Minibinder interface with a DUF5615 family PIN-like protein

This site on the DUF5615 family PIN-like protein from an Anaerolineae bacterium mixes aromatic and aliphatic side chains with charges of both signs. A binder has to cover the nonpolar surface without stranding the charged groups beside it. The starting point is a helical minibinder of 85 residues. All structures here are modeled, so every binding effect is a prediction and not a measurement.

Target sequence: MGDQKLRFYLDEQMPVVIAEELRRRNIEATTVKDLELRGKSDDSHLAGAATTGLVLCTMDDDYVELAKSGVQHTGIVIGVRKDRKAIGTWVRFLIWMHETYSQDDMRNRLEYLRLV

Starting binder: QGEELVEELEEAIVFVTDVLQGEPTDAERQALAESFSETHERLSRELRARGYDAELAAVDKYGPLTQRYIRRSQRRAEARRAARQ

This is the structural model for those sequences.
Amino acid sequence: MGDQKLRFYLDEQMPVVIAEELRRRNIEATTVKDLELRGKSDDSHLAGAATTGLVLCTMDDDYVELAKSGVQHTGIVIGVRKDRKAIGTWVRFLIWMHETYSQDDMRNRLEYLRLV
Amino acid sequence: QGEELVEELEEAIVFVTDVLQGEPTDAERQALAESFSETHERLSRELRARGYDAELAAVDKYGPLTQRYIRRSQRRAEARRAARQ
Repeated sequence: MGDQKLRFYLDEQMPVVIAEELRRRNIEATTVKDLELRGKSDDSHLAGAATTGLVLCTMDDDYVELAKSGVQHTGIVIGVRKDRKAIGTWVRFLIWMHETYSQDDMRNRLEYLRLV
Repeated sequence: QGEELVEELEEAIVFVTDVLQGEPTDAERQALAESFSETHERLSRELRARGYDAELAAVDKYGPLTQRYIRRSQRRAEARRAARQ
């Protein structure tokens, strides 16, 4: 249960092509469009991801502030604004995380996008 | 400096990722496991000796995760072969 491989939730500003590339590798990736959650608050997206055990992928600093405020979550991967166009970096890192982390590893953890 | 040692680990991770995502053979996975373990151990030893605690923590976090990736790649290959039998 807590040892499952990571599955991902991409917020509204994440390029949908990232989710598509993950799905081609049989890695579950859910977008805001898939869940019809567009326009909802940041804490609603984080709570939604946590309900299903998904790791939230975002470039929005507001999620860092929510996590530091003590909001419980199942993992967040943070990119900076300039990383919006770095599709390959995102796909490569999320595949790497899927292969390395367990769901337990990410509980209440922040990870920052990096080259891998 | 400590940052240079972290960069060396990061470059090794990129190399491992390149091979593993490119359909490696068993021999390539074994070679990766051996070479990466040696690199990780050396970098950890050097960082520890020099007192670079933050860099050491990073290397000792991402090193074992990358070793896990190599092991899981091997297990996936074994499972595929078993399924074909």

Each round makes one replacement in the reference, meaning the best design so far, and is judged against it.

Round 1 tries R72Q in binder helix 3, and this variant is predicted to bind more weakly than the reference. Arg72 rests against target Glu99 and hydrogen bonds to its backbone. Glutamine is shorter and uncharged, so it may suit this acidic residue less well, but the variant has no reliable placement on the target to confirm that.

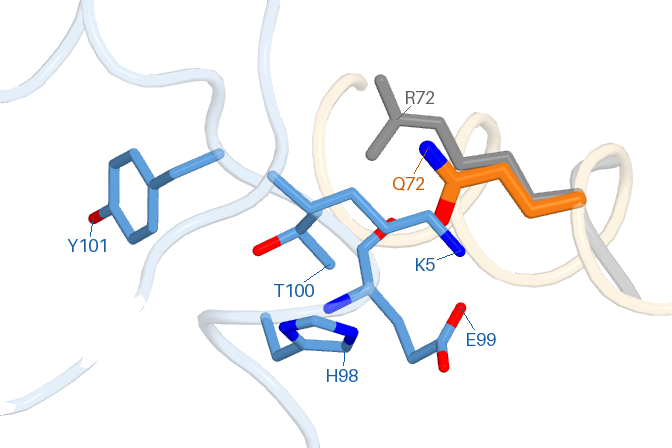
R72Q is overlaid on the reference pose near target Lys5, Glu99 and Thr100, with the old side chain gray, the new one orange and target residues blue. These views use one predicted model apiece and draw its polar contacts as dashes; the text counts only contacts that most of the models share.

With V14E in place in round 2, the target is predicted to be engaged less well. Val14, in binder helix 1, touches target Val116 and makes a backbone hydrogen bond to target Arg92. The variant's binding mode is uncertain, though a carboxylate is plausibly a poor substitute in a nonpolar contact, even with an arginine nearby.

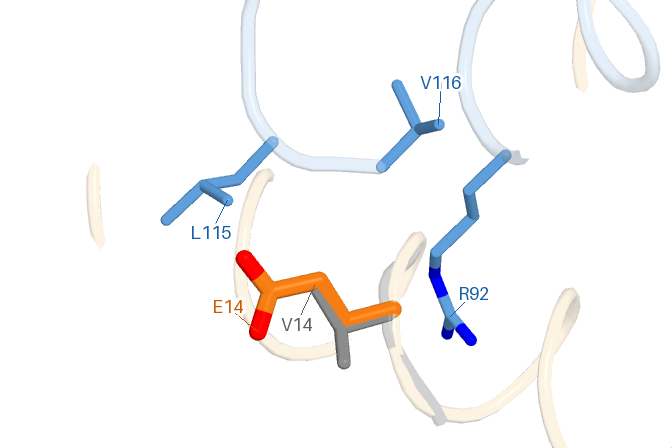
V14E is overlaid on the reference pose beside target Arg92, Leu115 and Val116.

With T17V in round 3, the binder is expected to bind more tightly. Thr17, in helix 1, lies against target Arg92 and Val116, whereas valine meets Arg92, Ile95 and Trp96. Exchanging a hydroxyl for a methyl keeps the branched shape and probably suits this hydrophobic patch better.

Neighboring contacts shift too. Binder Glu10 and Ile13 reach target Leu115, and Ile13 also reaches Trp96. Binder Ile13 and Val14 leave target Val116, and Val14 loses its backbone hydrogen bond to Arg92. T17V is carried forward into the reference.

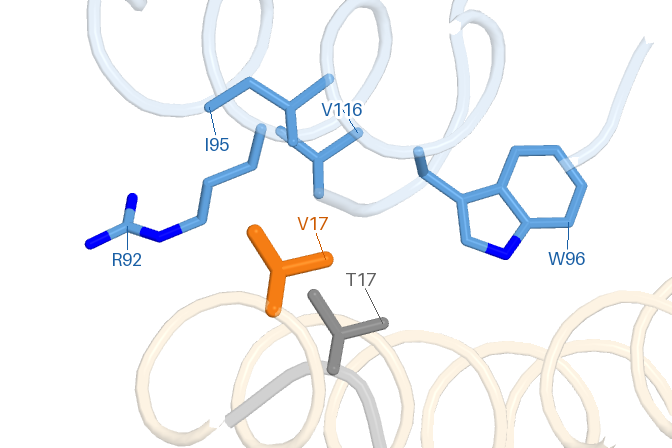
T17V is shown with target Arg92, Ile95, Trp96 and Val116.

In round 4, predicted affinity for the R72W variant drops sharply. In the current reference, binder Arg72 only grazes target Glu99, and the tryptophan variant cannot be placed with confidence. So light a contact does not explain the size of the loss. Glutamine and tryptophan both remove a positive charge, which suggests that attraction to Glu99 matters even without close packing.

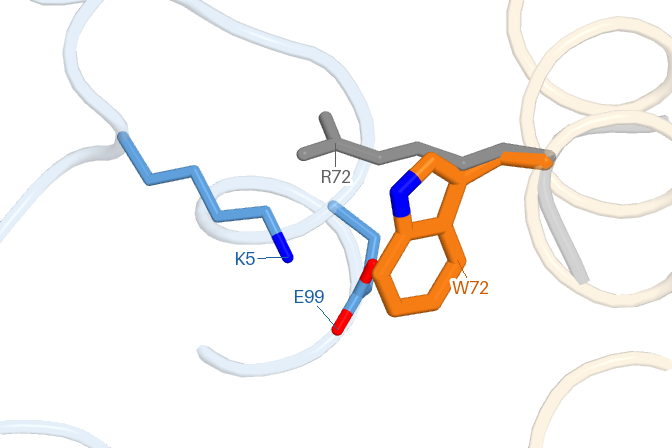
R72W is overlaid on the reference pose near target Lys5 and Glu99.

Round 5 tries T66Y, which would be expected to compromise binding severely. Thr66, in binder helix 3, hydrogen bonds to target Trp96. No dependable complex emerges for the variant, but a large phenol ring is unlikely to fit where a small hydroxyl meets the indole.

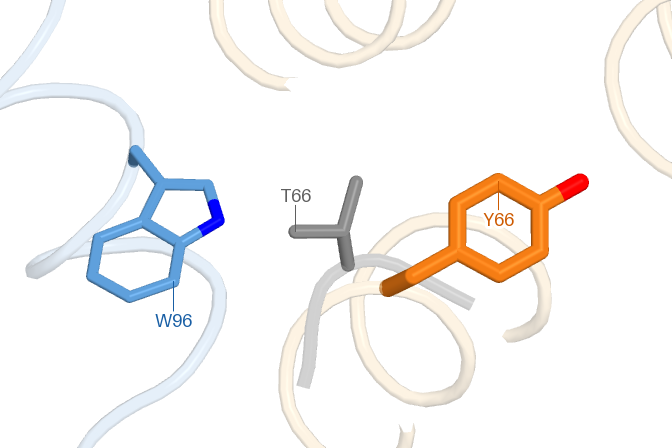
T66Y is overlaid on the reference pose beside target Trp96.

The E10R variant of round 6 is predicted to show much weaker binding than the reference. Glu10, in binder helix 1, touches target Leu115, and in the starting design it forms a salt bridge with target Arg114. The variant's position is unresolved, but reversing the charge could set up repulsion with that arginine.

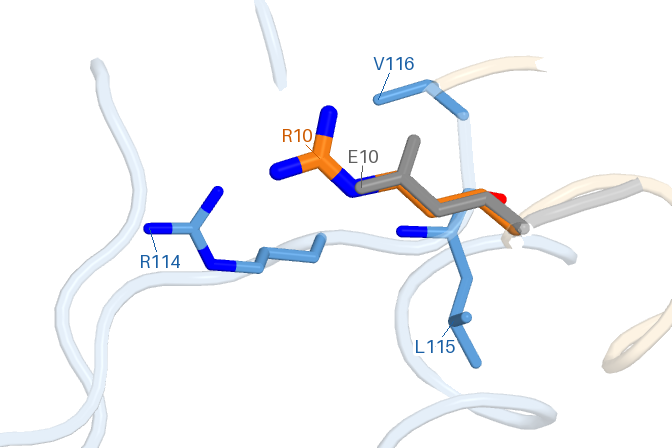
E10R is overlaid on the reference pose near target Arg114, Leu115 and Val116.

With R68W in place in round 7, modeled engagement of the target is worse. Arg68, in binder helix 3, makes only glancing contact with target Thr100, and the variant settles into no clear binding mode. The contacts leave this loss unexplained.

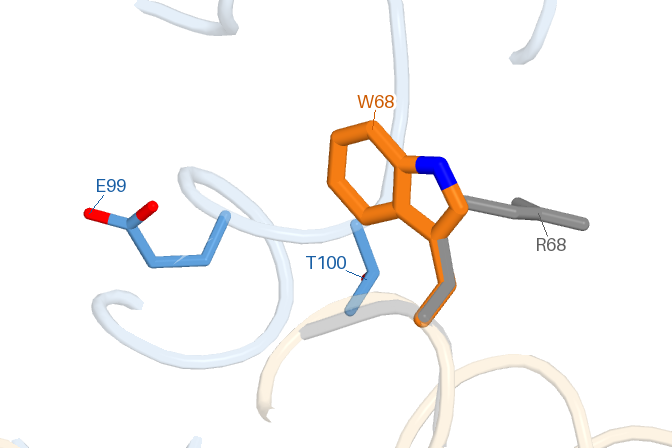
R68W is overlaid on the reference pose near target Glu99 and Thr100.

With T66I in round 8, the binder is expected to bind far less tightly. Isoleucine keeps threonine's branching but cannot hydrogen bond to target Trp96, and the modeled complex is unreliable. Taken with T66Y, this suggests that the position needs a small side chain with a hydroxyl close to the backbone.

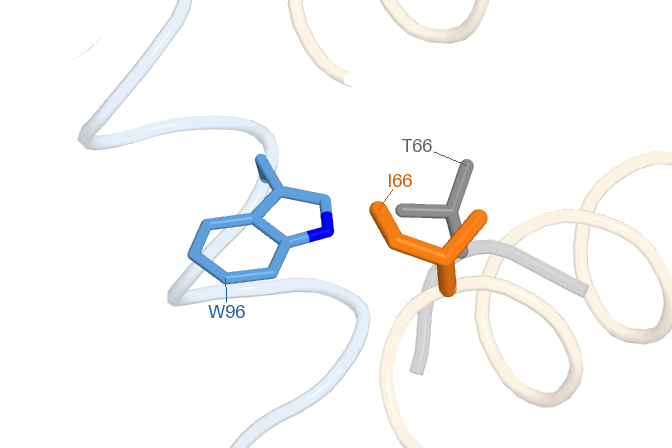
T66I is shown with target Trp96.

In round 9, predicted affinity for the E10K variant goes down. Lysine replaces the glutamate that touches target Leu115, and its own contacts cannot be established. The penalty is milder than with arginine, but both results fit the idea that positive charge is unwelcome near target Arg114.

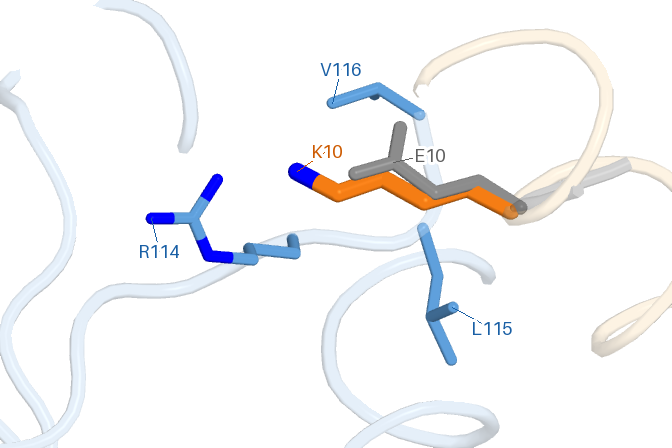
E10K is overlaid on the reference pose near target Arg114, Leu115 and Val116.

Round 10 tries Y62E, and binding is predicted to be badly compromised. Tyr62, in binder helix 3, lies against target Trp96 and Arg114, both natural partners for an aromatic ring. The variant gives no trustworthy arrangement. Glutamate removes that broad surface and may also be repelled by nearby target Glu111.

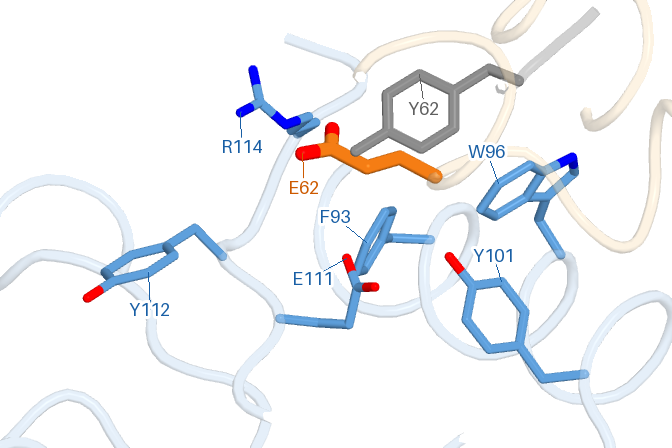
Y62E is overlaid on the reference pose among target residues including Phe93, Trp96, Glu111 and Arg114.

The Y52D variant of round 11 is expected to bind much more weakly than the reference. Tyr52 sits in a binder loop with no consistent target contact, and the variant's placement is uncertain. Interface contacts do not account for the result, although the tyrosine might support the binder's own fold.

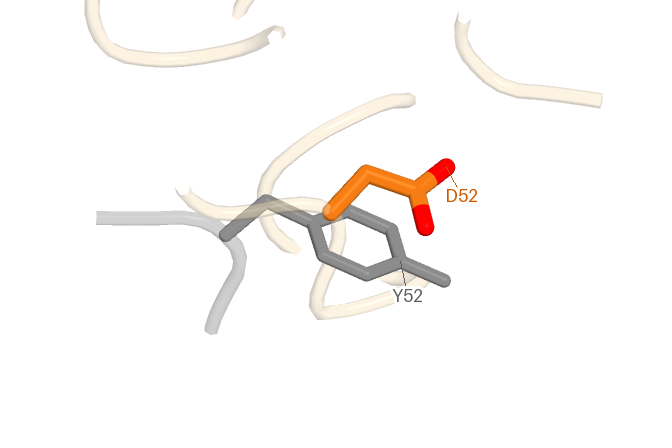
Y52D is shown with no target residue close enough to draw.

With V14I in place in round 12, the target is predicted to be engaged less well. Isoleucine touches target Arg92 just as valine does. Elsewhere, binder Ile13 loses target Leu115, while binder Tyr62 trades target Arg114 for Leu115. The extra carbon may disturb the surrounding fit, and since glutamate is also longer than valine, limited room could explain both replacements at this position.

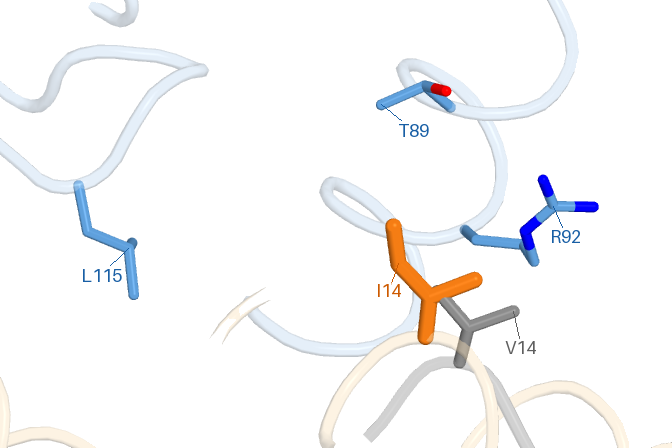
V14I is shown with target Thr89, Arg92 and Leu115.

With K61F in round 13, the binder is expected to bind much less tightly. Lys61, in helix 3, forms a salt bridge with target Glu111. The variant cannot be positioned reliably, but phenylalanine would give up that pairing and present a nonpolar ring to a carboxylate.

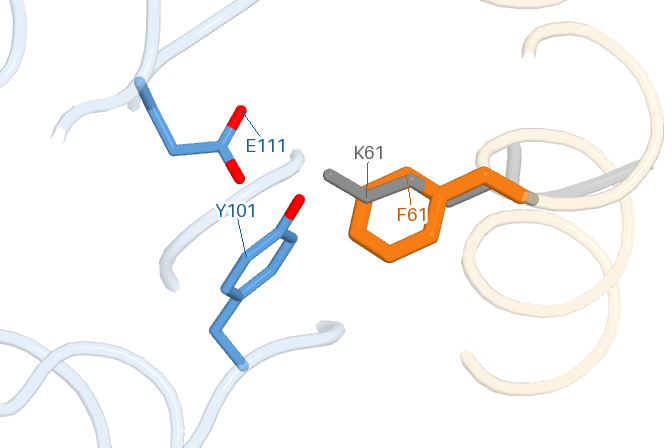
K61F is overlaid on the reference pose near target Tyr101 and Glu111.

In round 14, predicted affinity for the Y69W variant rises sharply. Tyr69, in binder helix 3, touches target Glu99. Tryptophan spreads across target Trp96, Glu99 and Thr100 and hydrogen bonds to Glu99, while binder Arg72 gains a salt bridge to the same glutamate. The indole probably suits this boundary between nonpolar and acidic surface because it combines a broad face with a hydrogen bond donor. Y69W joins T17V in the reference.

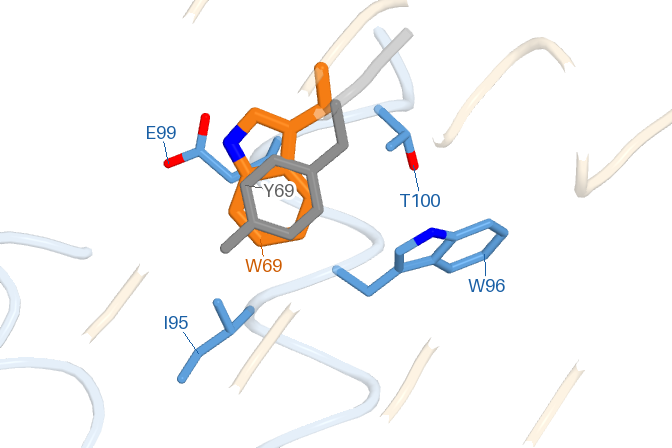
Y69W is shown with target Ile95, Trp96, Glu99 and Thr100.

Round 15 tries L65I, which would be expected to weaken binding greatly. Leu65, in binder helix 3, nestles among target Trp96, Thr100 and Tyr101, while the variant has no well-defined bound position. The two side chains are isomers, so shape is the likely cause: isoleucine branches nearer the backbone and may not fill the same space.

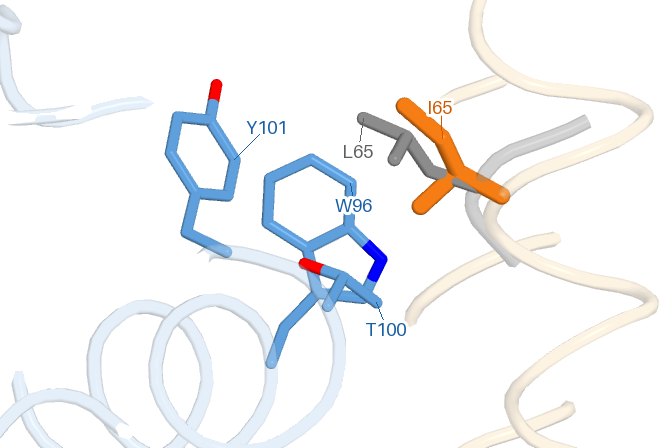
L65I is overlaid on the reference pose among target Trp96, Thr100 and Tyr101.

The A58L variant of round 16 is predicted to show stronger binding than the reference. Ala58, in binder helix 3, has no lasting contact with the target, whereas leucine reaches target Arg114. The longer side chain plausibly adds nonpolar contact along the arginine's aliphatic stem. A58L is kept alongside T17V/Y69W.

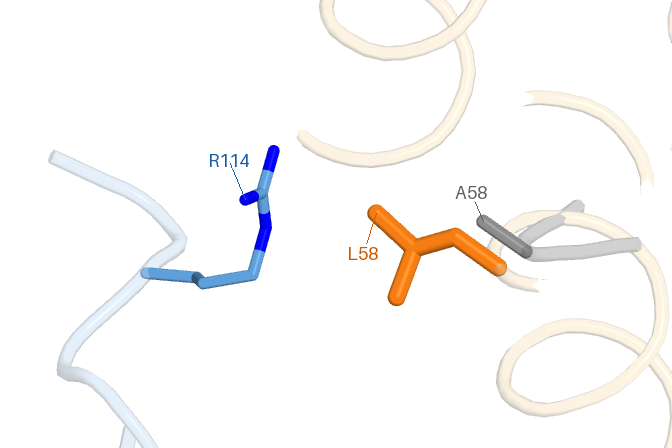
A58L is shown with target Arg114.

With K61R in place in round 17, the target is predicted to be engaged about as well as by the reference. Like lysine, arginine pairs with target Glu111 and sits near the like charge of target Arg109. It also touches and hydrogen bonds to target Tyr101, and binder Glu3 gains a salt bridge to target Arg114. These additions bring no clear benefit, so Lys61 stays. Together with K61F, the result suggests that positive charge is what counts here.

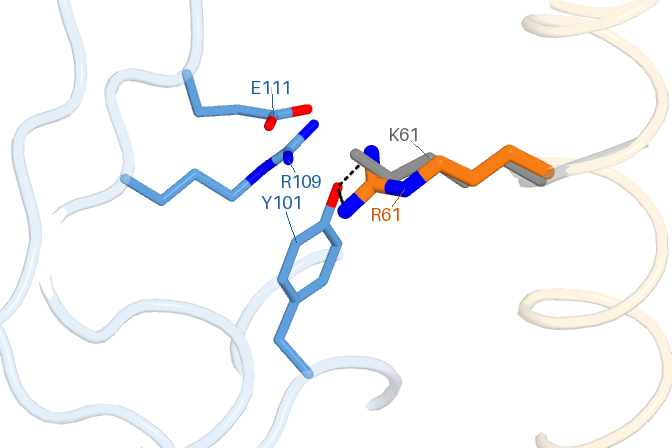
K61R is shown with target Tyr101, Arg109 and Glu111.

The best design overall is T17V/A58L/Y69W. Its interface is modeled with confidence, and it is predicted to bind far better than the starting binder.

Final binder: QGEELVEELEEAIVFVVDVLQGEPTDAERQALAESFSETHERLSRELRARGYDAELALVDKYGPLTQRWIRRSQRRAEARRAARQ

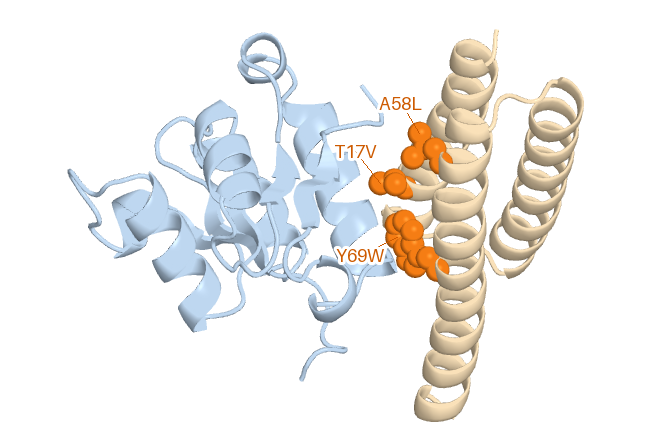
The final complex is shown with the target pale blue, the binder pale orange and the T17V/A58L/Y69W side chains as orange spheres.

The predictions favor a binder that surrounds target Trp96 with closely fitted side chains from two helices. Binder helix 1 supplies aliphatic Ile13 and Val17, with compact Val14 against target Arg92 and Leu115. Helix 3 supplies aromatic Tyr62, the particular shape of Leu65, the small hydroxyl-bearing Thr66 and the broad ring of Trp69. The hydrogen bond from Trp69 is absent in the final model, so its packing may matter more. Binder Leu58 extends the nonpolar surface to target Arg114.

Around this core, the predictions favor complementary charges: binder Glu10 for target Arg114, lysine or arginine at binder position 61 for target Glu111, and binder Arg72 for target Glu99. They disfavor reversing the charge at position 10 or removing it at 61 or 72. They also argue against larger side chains at binder positions 14 and 66, an acid at 62, isoleucine at 65, tryptophan at 68, and aspartate in place of the loop residue Tyr52, even though it makes no steady contact with the target.